# A helical minibinder against a TetR-type protein

The target is an HTH tetR-type domain-containing protein from Actinomycetaceae, and the sequence used may be one domain of it. Its binding site is mostly helical, with nonpolar and aromatic side chains interspersed with charged ones. Every structure and binding effect described here is computed, not measured.

Target sequence: MRDIIRRIAEEEFIANGYDGITTRHIAARANCDPAMVNYYFDSKQRFRSYVHSSIIPDITDFIHQHVCGTDAPPLSPATRTAIAREIECVMSTLYGVATMRYIVQLEPLASMSEQALIDEFAPIAQRRLDTVVELVRSPRSR

Starting binder, 74 residues: DDDDDDDDDDLTDEEKRRKRKWRRYVKRVLRGAKDVFKEFRDSLDDDESEEEKLLKLKHRFVKFFKEQLKKVAQ

This is the structural model for those sequences.
């Protein structure tokens, strides 16, 4: 049941985006009670599935297509994993700041100004995105 | 133990508000990242070099990242 629900949700994420699906719609496709969807596909599973089925592949496939062309061989699994790690680092930074600020209320971070947050954390995103492009441009993973 | 929102009665009103802000922020980041990519893809010009397209992508995501940091500060 969990794998069926996850597969259906991933298909819907690709077609309709994160907010474009409902528990009731997934339950209808899976032929189960909406409560079963909530049990097997909680907010953490929903987030994980959306990132891995939509966000990371969209960015990766675009960069690959435009650096290497539409007829290029597939990226190696090692390169795809390295790109995913970079994108996950960027997302982890945003969610870490939000978690520490809203939930943990960790000072001094929770009281940092908008500009201070940008100055401290935006270079992380810049470096990681530069690395993603470099990974696609690397001649070959040995 | 209690990760359901139906049993939030032990939380203060302020804690409930922060939890809702955190959840709203997560949804906004997910939605926004996809929308930034779609808007970027729709803005591409076939006359741009592949290097120019890649630089444009990076710039758009960095701008989006900065906007999310501004929102978390609010």
């Amino acid at each position: 049941m969990r794998d069926i629900i996850r597969r259906i949700a991933e298909e819907e994420f690709i077609a309709n985006g994160y907010d474009g699906i409902t528990t009731r719609h997934i339950a209808a496709r899976a032929n189960c009670d909406p409560a079963m969807v909530n049990y097997y596909f909680d907010s953490k599973q929903r987030f994980r599935s959306y990132v891995h089925s939509s966000i990371i592949p969209d960015i990766t496939d675009f960069i690959h297509q435009h650096v290497c062309g539409t007829d290029a061989p597939p990226l190696s699994p090692a390169t795809r994993t390295a790109i995913a790690r970079e994108i996950e680092c960027v997302m982890s930074t945003l969610y870490g700041v939000a978690t520490m600020r809203y939930i943990v209320q960790l000072e001094p971070l929770a009281s940092m100004s908008e500009q201070a947050l940008i100055d401290e954390f935006a270079p992380i995103a810049q470096r990681r995105l530069d690395t993603v492009v470099e990974l696609v441009r690397s001649p070959r993973s040995r | 133990d209690d990760d359901d929102d139906d049993d939030d009665d032990d939380l203060t009103d302020e804690e409930k508000r922060r939890k809702r802000k955190w959840r709203r922020y997560v949804k906004r980041v997910l939605r926004g990242a996809k929308d930034v990519f779609k808007e970027f893809r729709d803005s591409l010009d076939d006359d741009e070099s592949e290097e120019e397209k890649l630089l444009k992508l990076k710039h758009r995501f960095v701008k989006f990242f900065k906007e999310q940091l501004k929102k978390v500060a609010q």

The binder presents two helices joined by a loop. Each mutant is made from the running best and compared with it, and all edits are to the binder.

## Helix 2's flank and the middle of helix 1

K19M/K58R is predicted to bind worse, so the starting design stays. K19 in helix 1 only grazes target I103, while K58 in helix 2 lies against target L129 and forms a salt bridge with D130. Arginine keeps that charge, but the mutant has no reliable pose, and neither edit can be singled out.

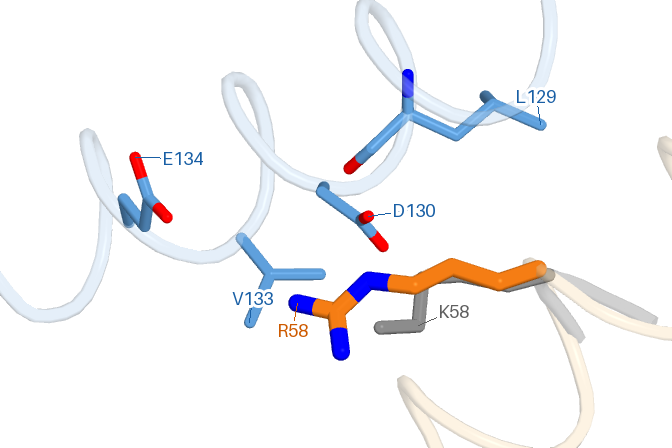
K58R overlaid on the earlier pose near target L129, D130 and V133, with the old side chain gray, the new one orange and target residues blue. Dashes in these pictures mark polar contacts in a single prediction; the text follows the consensus of the predictions, so the two can differ.

With L30R/F40S, both in helix 1, the modelled interface improves greatly, and this becomes the running best. L30 packs against target Y18, F47 and Y50; R30 instead forms a salt bridge with E10, hydrogen-bonds to the S54 backbone and rests on I55. S40, like F40, touches target F62. Binder R41 and L44 gain target H66, and binder E50 pairs with target R142, while binder R31 and K34 lose their polar links. Arginine's long stem and charged tip plausibly suit this mixed surface, but the credit belongs to the pair.

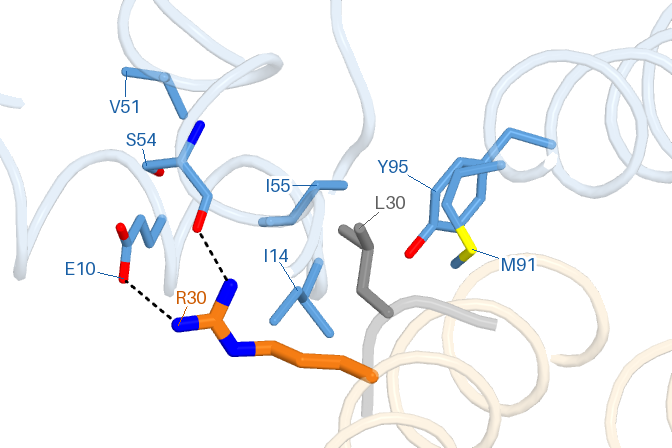
L30R with target E10, S54 and I55.

K34F is a better predicted binder and is carried forward. In the running best, K34 has no stable partner, whereas F34 packs against target F13, I14 and I55. A nonpolar side chain probably suits this greasy patch better than a charged one. Binder A33 and F61 also pick up target M91 and V90, respectively, though binder L54 leaves target I63.

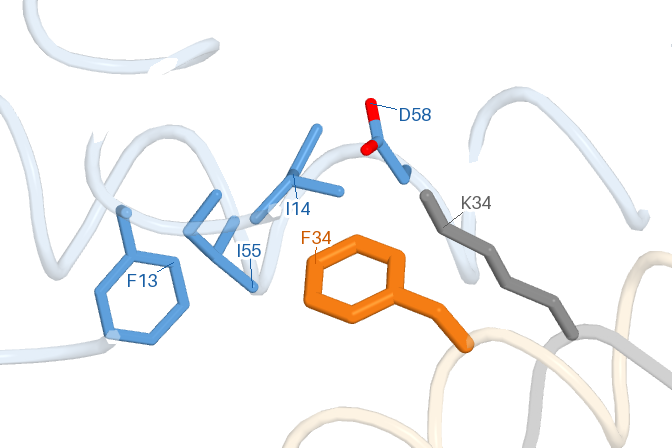
K34F with target F13, I14 and I55.

A33G is expected to hurt badly and is dropped. The methyl group of A33 sits against target M91, and the glycine mutant cannot be placed with confidence. Glycine both removes that packing and tends to loosen helices, so either effect could be responsible.

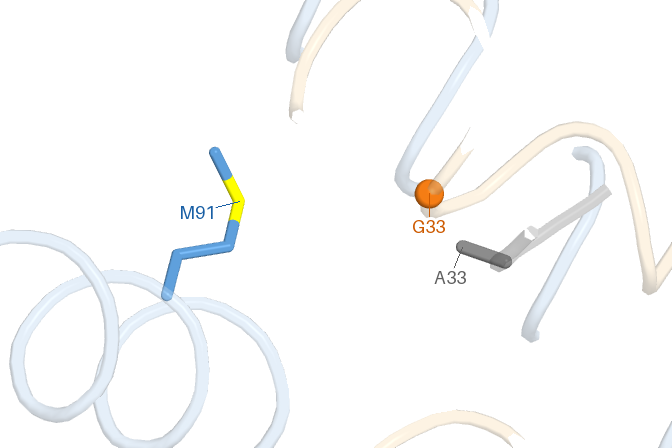
A33G beside target M91.

## Helix 2 and the surface around target F62

V62M leaves predicted binding essentially unchanged and is not kept. In helix 2, V62 touches target Q126, and the longer methionine also reaches A122, A125 and L129. Losses elsewhere, including the salt bridge from binder E50 to target R142, may offset the wider coverage.

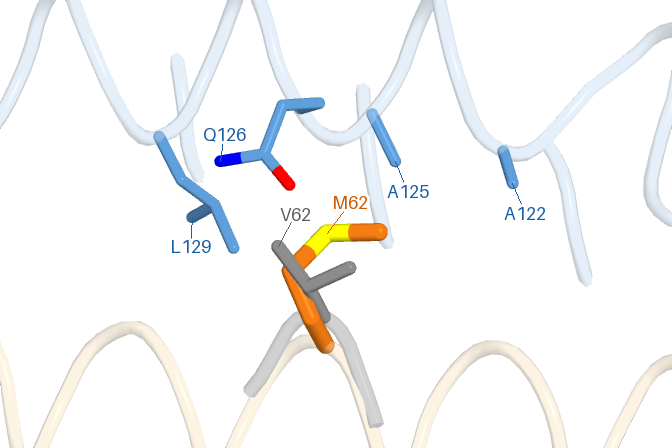
V62M with target A122, A125, Q126 and L129.

E50M is predicted to bind about as well, so glutamate stays. Early in helix 2, E50 packs on target V67 and C68 and pairs with R142. Methionine keeps the packing and trades the salt bridge for contact with R137, suggesting that this charge pair is dispensable.

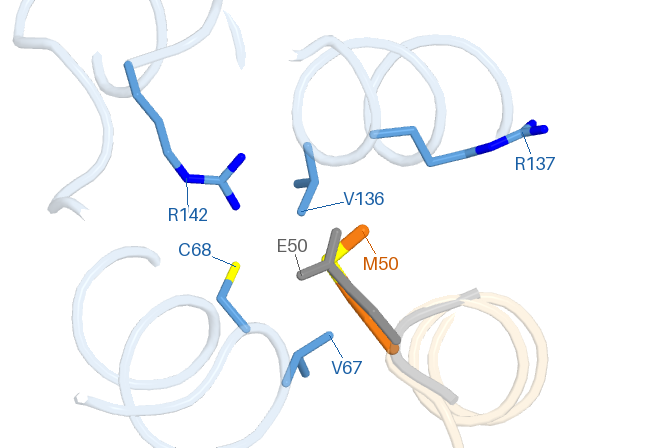
E50M with target V67, C68, R137 and R142.

F37P/Q74Y is a far poorer predicted binder and is set aside. F37 covers target I59 and F62, while the terminal Q74 hardly meets target E114. No dependable pose emerges. Proline removes an aromatic contact and disrupts backbone hydrogen bonding in helix 1, making it the likelier cause, though neither edit is tested alone.

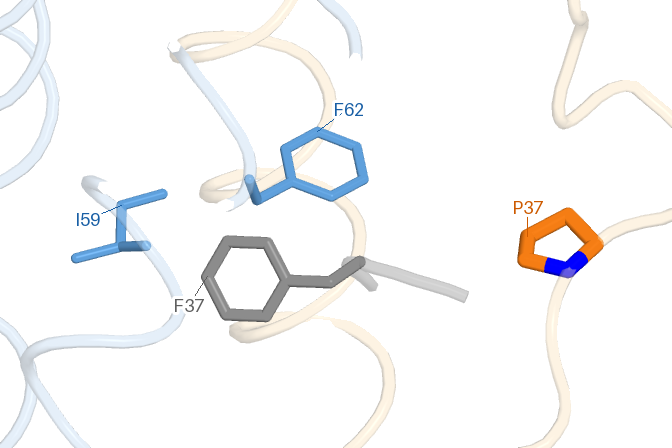
F37P overlaid on the earlier pose beside target I59 and F62.

L54M reduces predicted binding, and leucine remains. L54 in helix 2 sits against target V67, V133 and V136; methionine retains these and adds I63. The salt bridge from binder E50 to target R142 disappears, but V62M loses it without penalty, so the contacts do not explain the result. Branched, less flexible leucine may simply fit better.

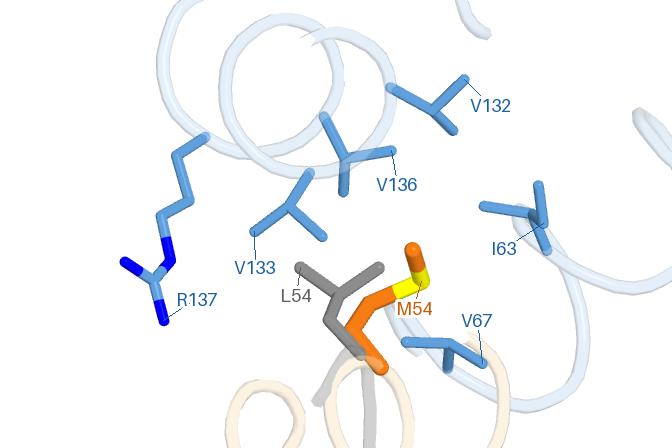
L54M with target I63, V67, V133 and V136.

## The Y102 region, the F13 patch and the loop

For W22Y, predicted binding barely moves, and tryptophan is retained. W22 in helix 1 packs on target A98, Y102 and I103 and hydrogen-bonds to T99. Tyrosine preserves all of this, although binder V29 loses target L94. Either aromatic ring with a polar group appears to serve.

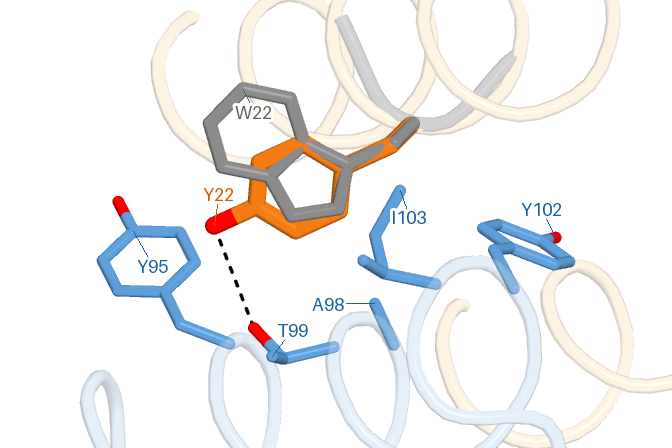
W22Y with target A98, T99, Y102 and I103, the old binder overlaid on the new pose.

A73Q makes the modelled interface deteriorate sharply, so it is discarded. A73 lies against target E114 at the end of helix 2. With glutamine the pose is uncertain, perhaps because there is little room for a longer side chain.

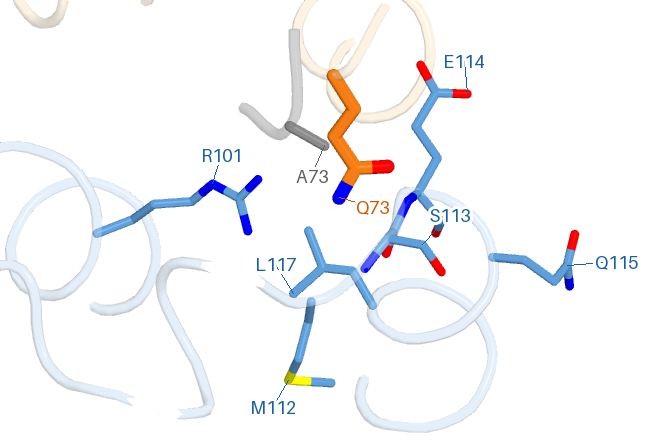
A73Q overlaid on the earlier pose near target R101, E114 and L117.

F34I is a comparable predicted binder, and the running best holds. Where F34 spans target F13, I14 and I55, isoleucine touches only F13, and binder E50 slips off target V67. Read alongside K34F, this suggests that nonpolar character matters more here than an aromatic ring.

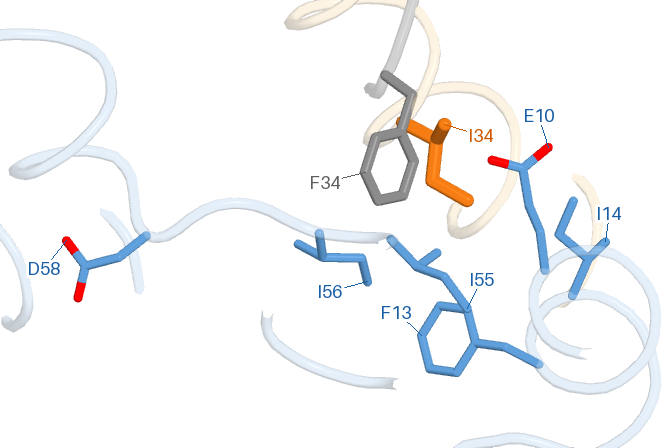
F34I with target F13, I14 and I55.

L44E/K66Y is predicted to bind much worse and is not adopted. Loop residue L44 packs on target F62 and H66, and K66 in helix 2 lies along target I118 and A122. A charge against the former patch or a bulky ring against the latter could be costly, but without a trustworthy pose the cause stays open.

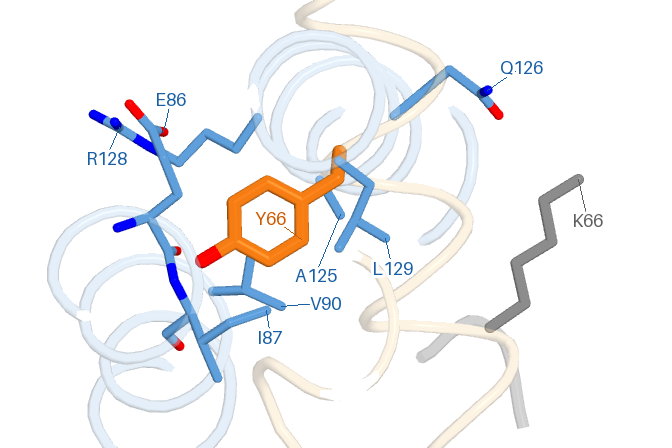
K66Y overlaid on the earlier pose, with target V90, A125, Q126 and L129 among the residues drawn.

With A73K, predicted binding falls steeply, and alanine stays. In place of alanine's contact with target E114, lysine brings its positive charge close to target R101. The pose shifts, and binder E50, K53 and K58 lose contacts farther along the helix. Repulsion may contribute, but neutral glutamine also fares badly, pointing to size as a shared problem.

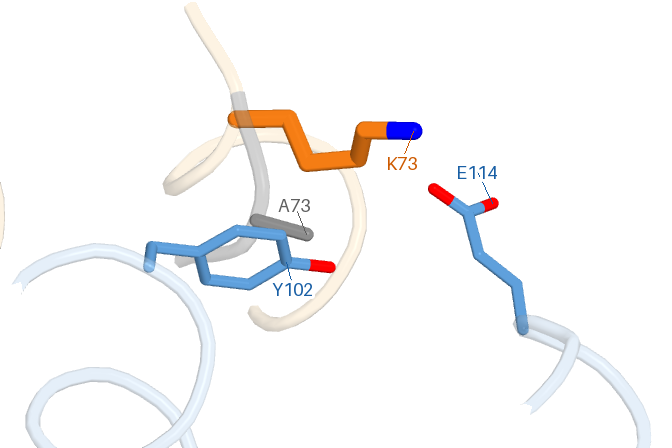
A73K with target Y102 and E114, the old binder overlaid on the new pose.

## Helix 1 beside target M91, Y95 and Y102

K21P is expected to hurt severely and is left behind. K21 rests against the ring of target Y102, while the proline mutant has no well-defined placement. Proline probably distorts helix 1 as well as removing that contact, so this does not show that lysine itself is required.

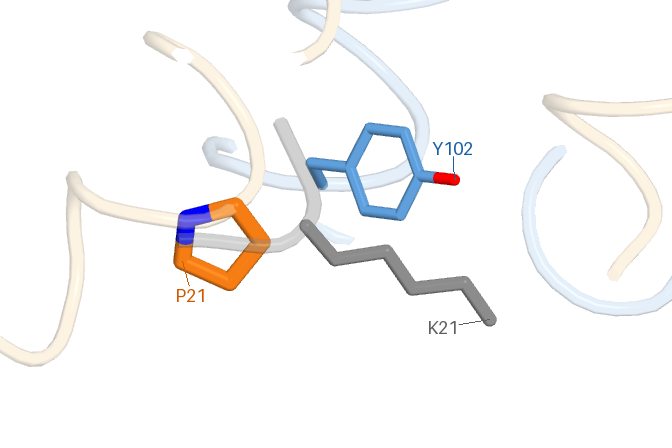
K21P beside target Y102.

Combining W22Y/V62M leaves predicted binding about level, and neither edit is kept. Y22 again reproduces tryptophan's contacts, including the hydrogen bond to target T99, and M62 extends from target Q126 to A122, A125 and L129. Binder V29, F37 and E50 lose their links to target L94, F62 and R142, respectively. Edits that are neutral separately remain so together.

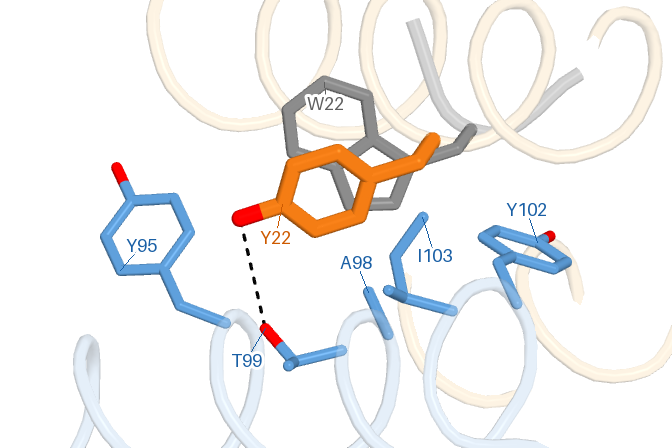
W22Y in the double mutant, with target A98, T99, Y102 and I103.

V26L/A33L is expected neither to help nor to hurt appreciably, so the running best stands. The leucines keep the original partners, target Y95 for position 26 and M91 for position 33. Binder F64 gains target M91, while binder V29 loses target L94. Both sites seem to tolerate more nonpolar bulk, at least together.

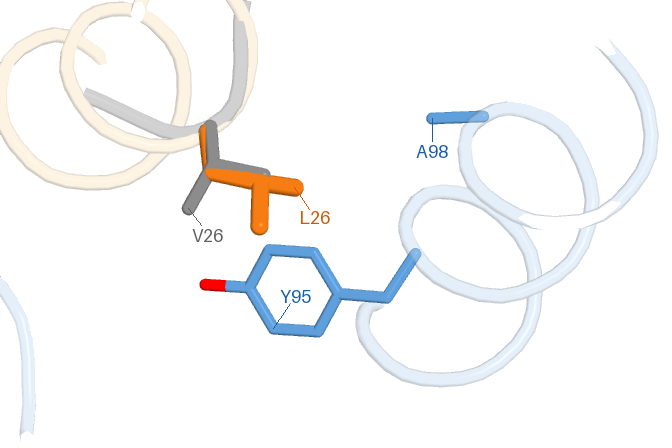
V26L with target Y95 and A98.

## The complex as a whole

The overall best carries L30R/F40S/K34F. It is predicted to bind far better than the start, with a confidently modelled interface, although neither R30 nor S40 is among its steady contacts.

Final sequence: DDDDDDDDDDLTDEEKRRKRKWRRYVKRVRRGAFDVFKESRDSLDDDESEEEKLLKLKHRFVKFFKEQLKKVAQ

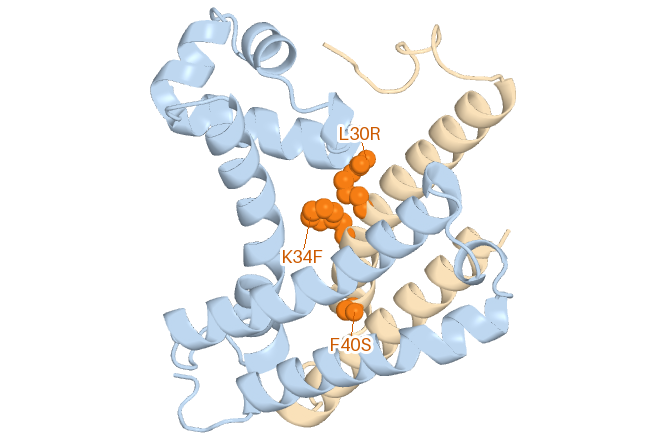
The whole final complex, with the target pale blue, the binder pale orange and side chains that differ from the start shown as orange spheres.

The predictions favor intact helices presenting largely nonpolar faces. On binder helix 1, they favor tryptophan or tyrosine at 22 by target T99 and Y102, alanine or possibly leucine at 33 against M91, and phenylalanine or isoleucine at 34 against F13. R30 and S40 are supported only as a pair. Binder F37 and L44 cover target F62 and its neighbors.

On helix 2, leucine is preferred to methionine at 54, and position 73 favors small alanine. Binder F61, F65, L69 and V72 pack along the target surface that includes V90, L94, F121 and Y102, though they are never varied. Positions 50 and 62 accept methionine without predicted gain. The models argue against proline within helix 1, glycine at 33, and long or positive side chains at 73, and they do not reward added contacts automatically.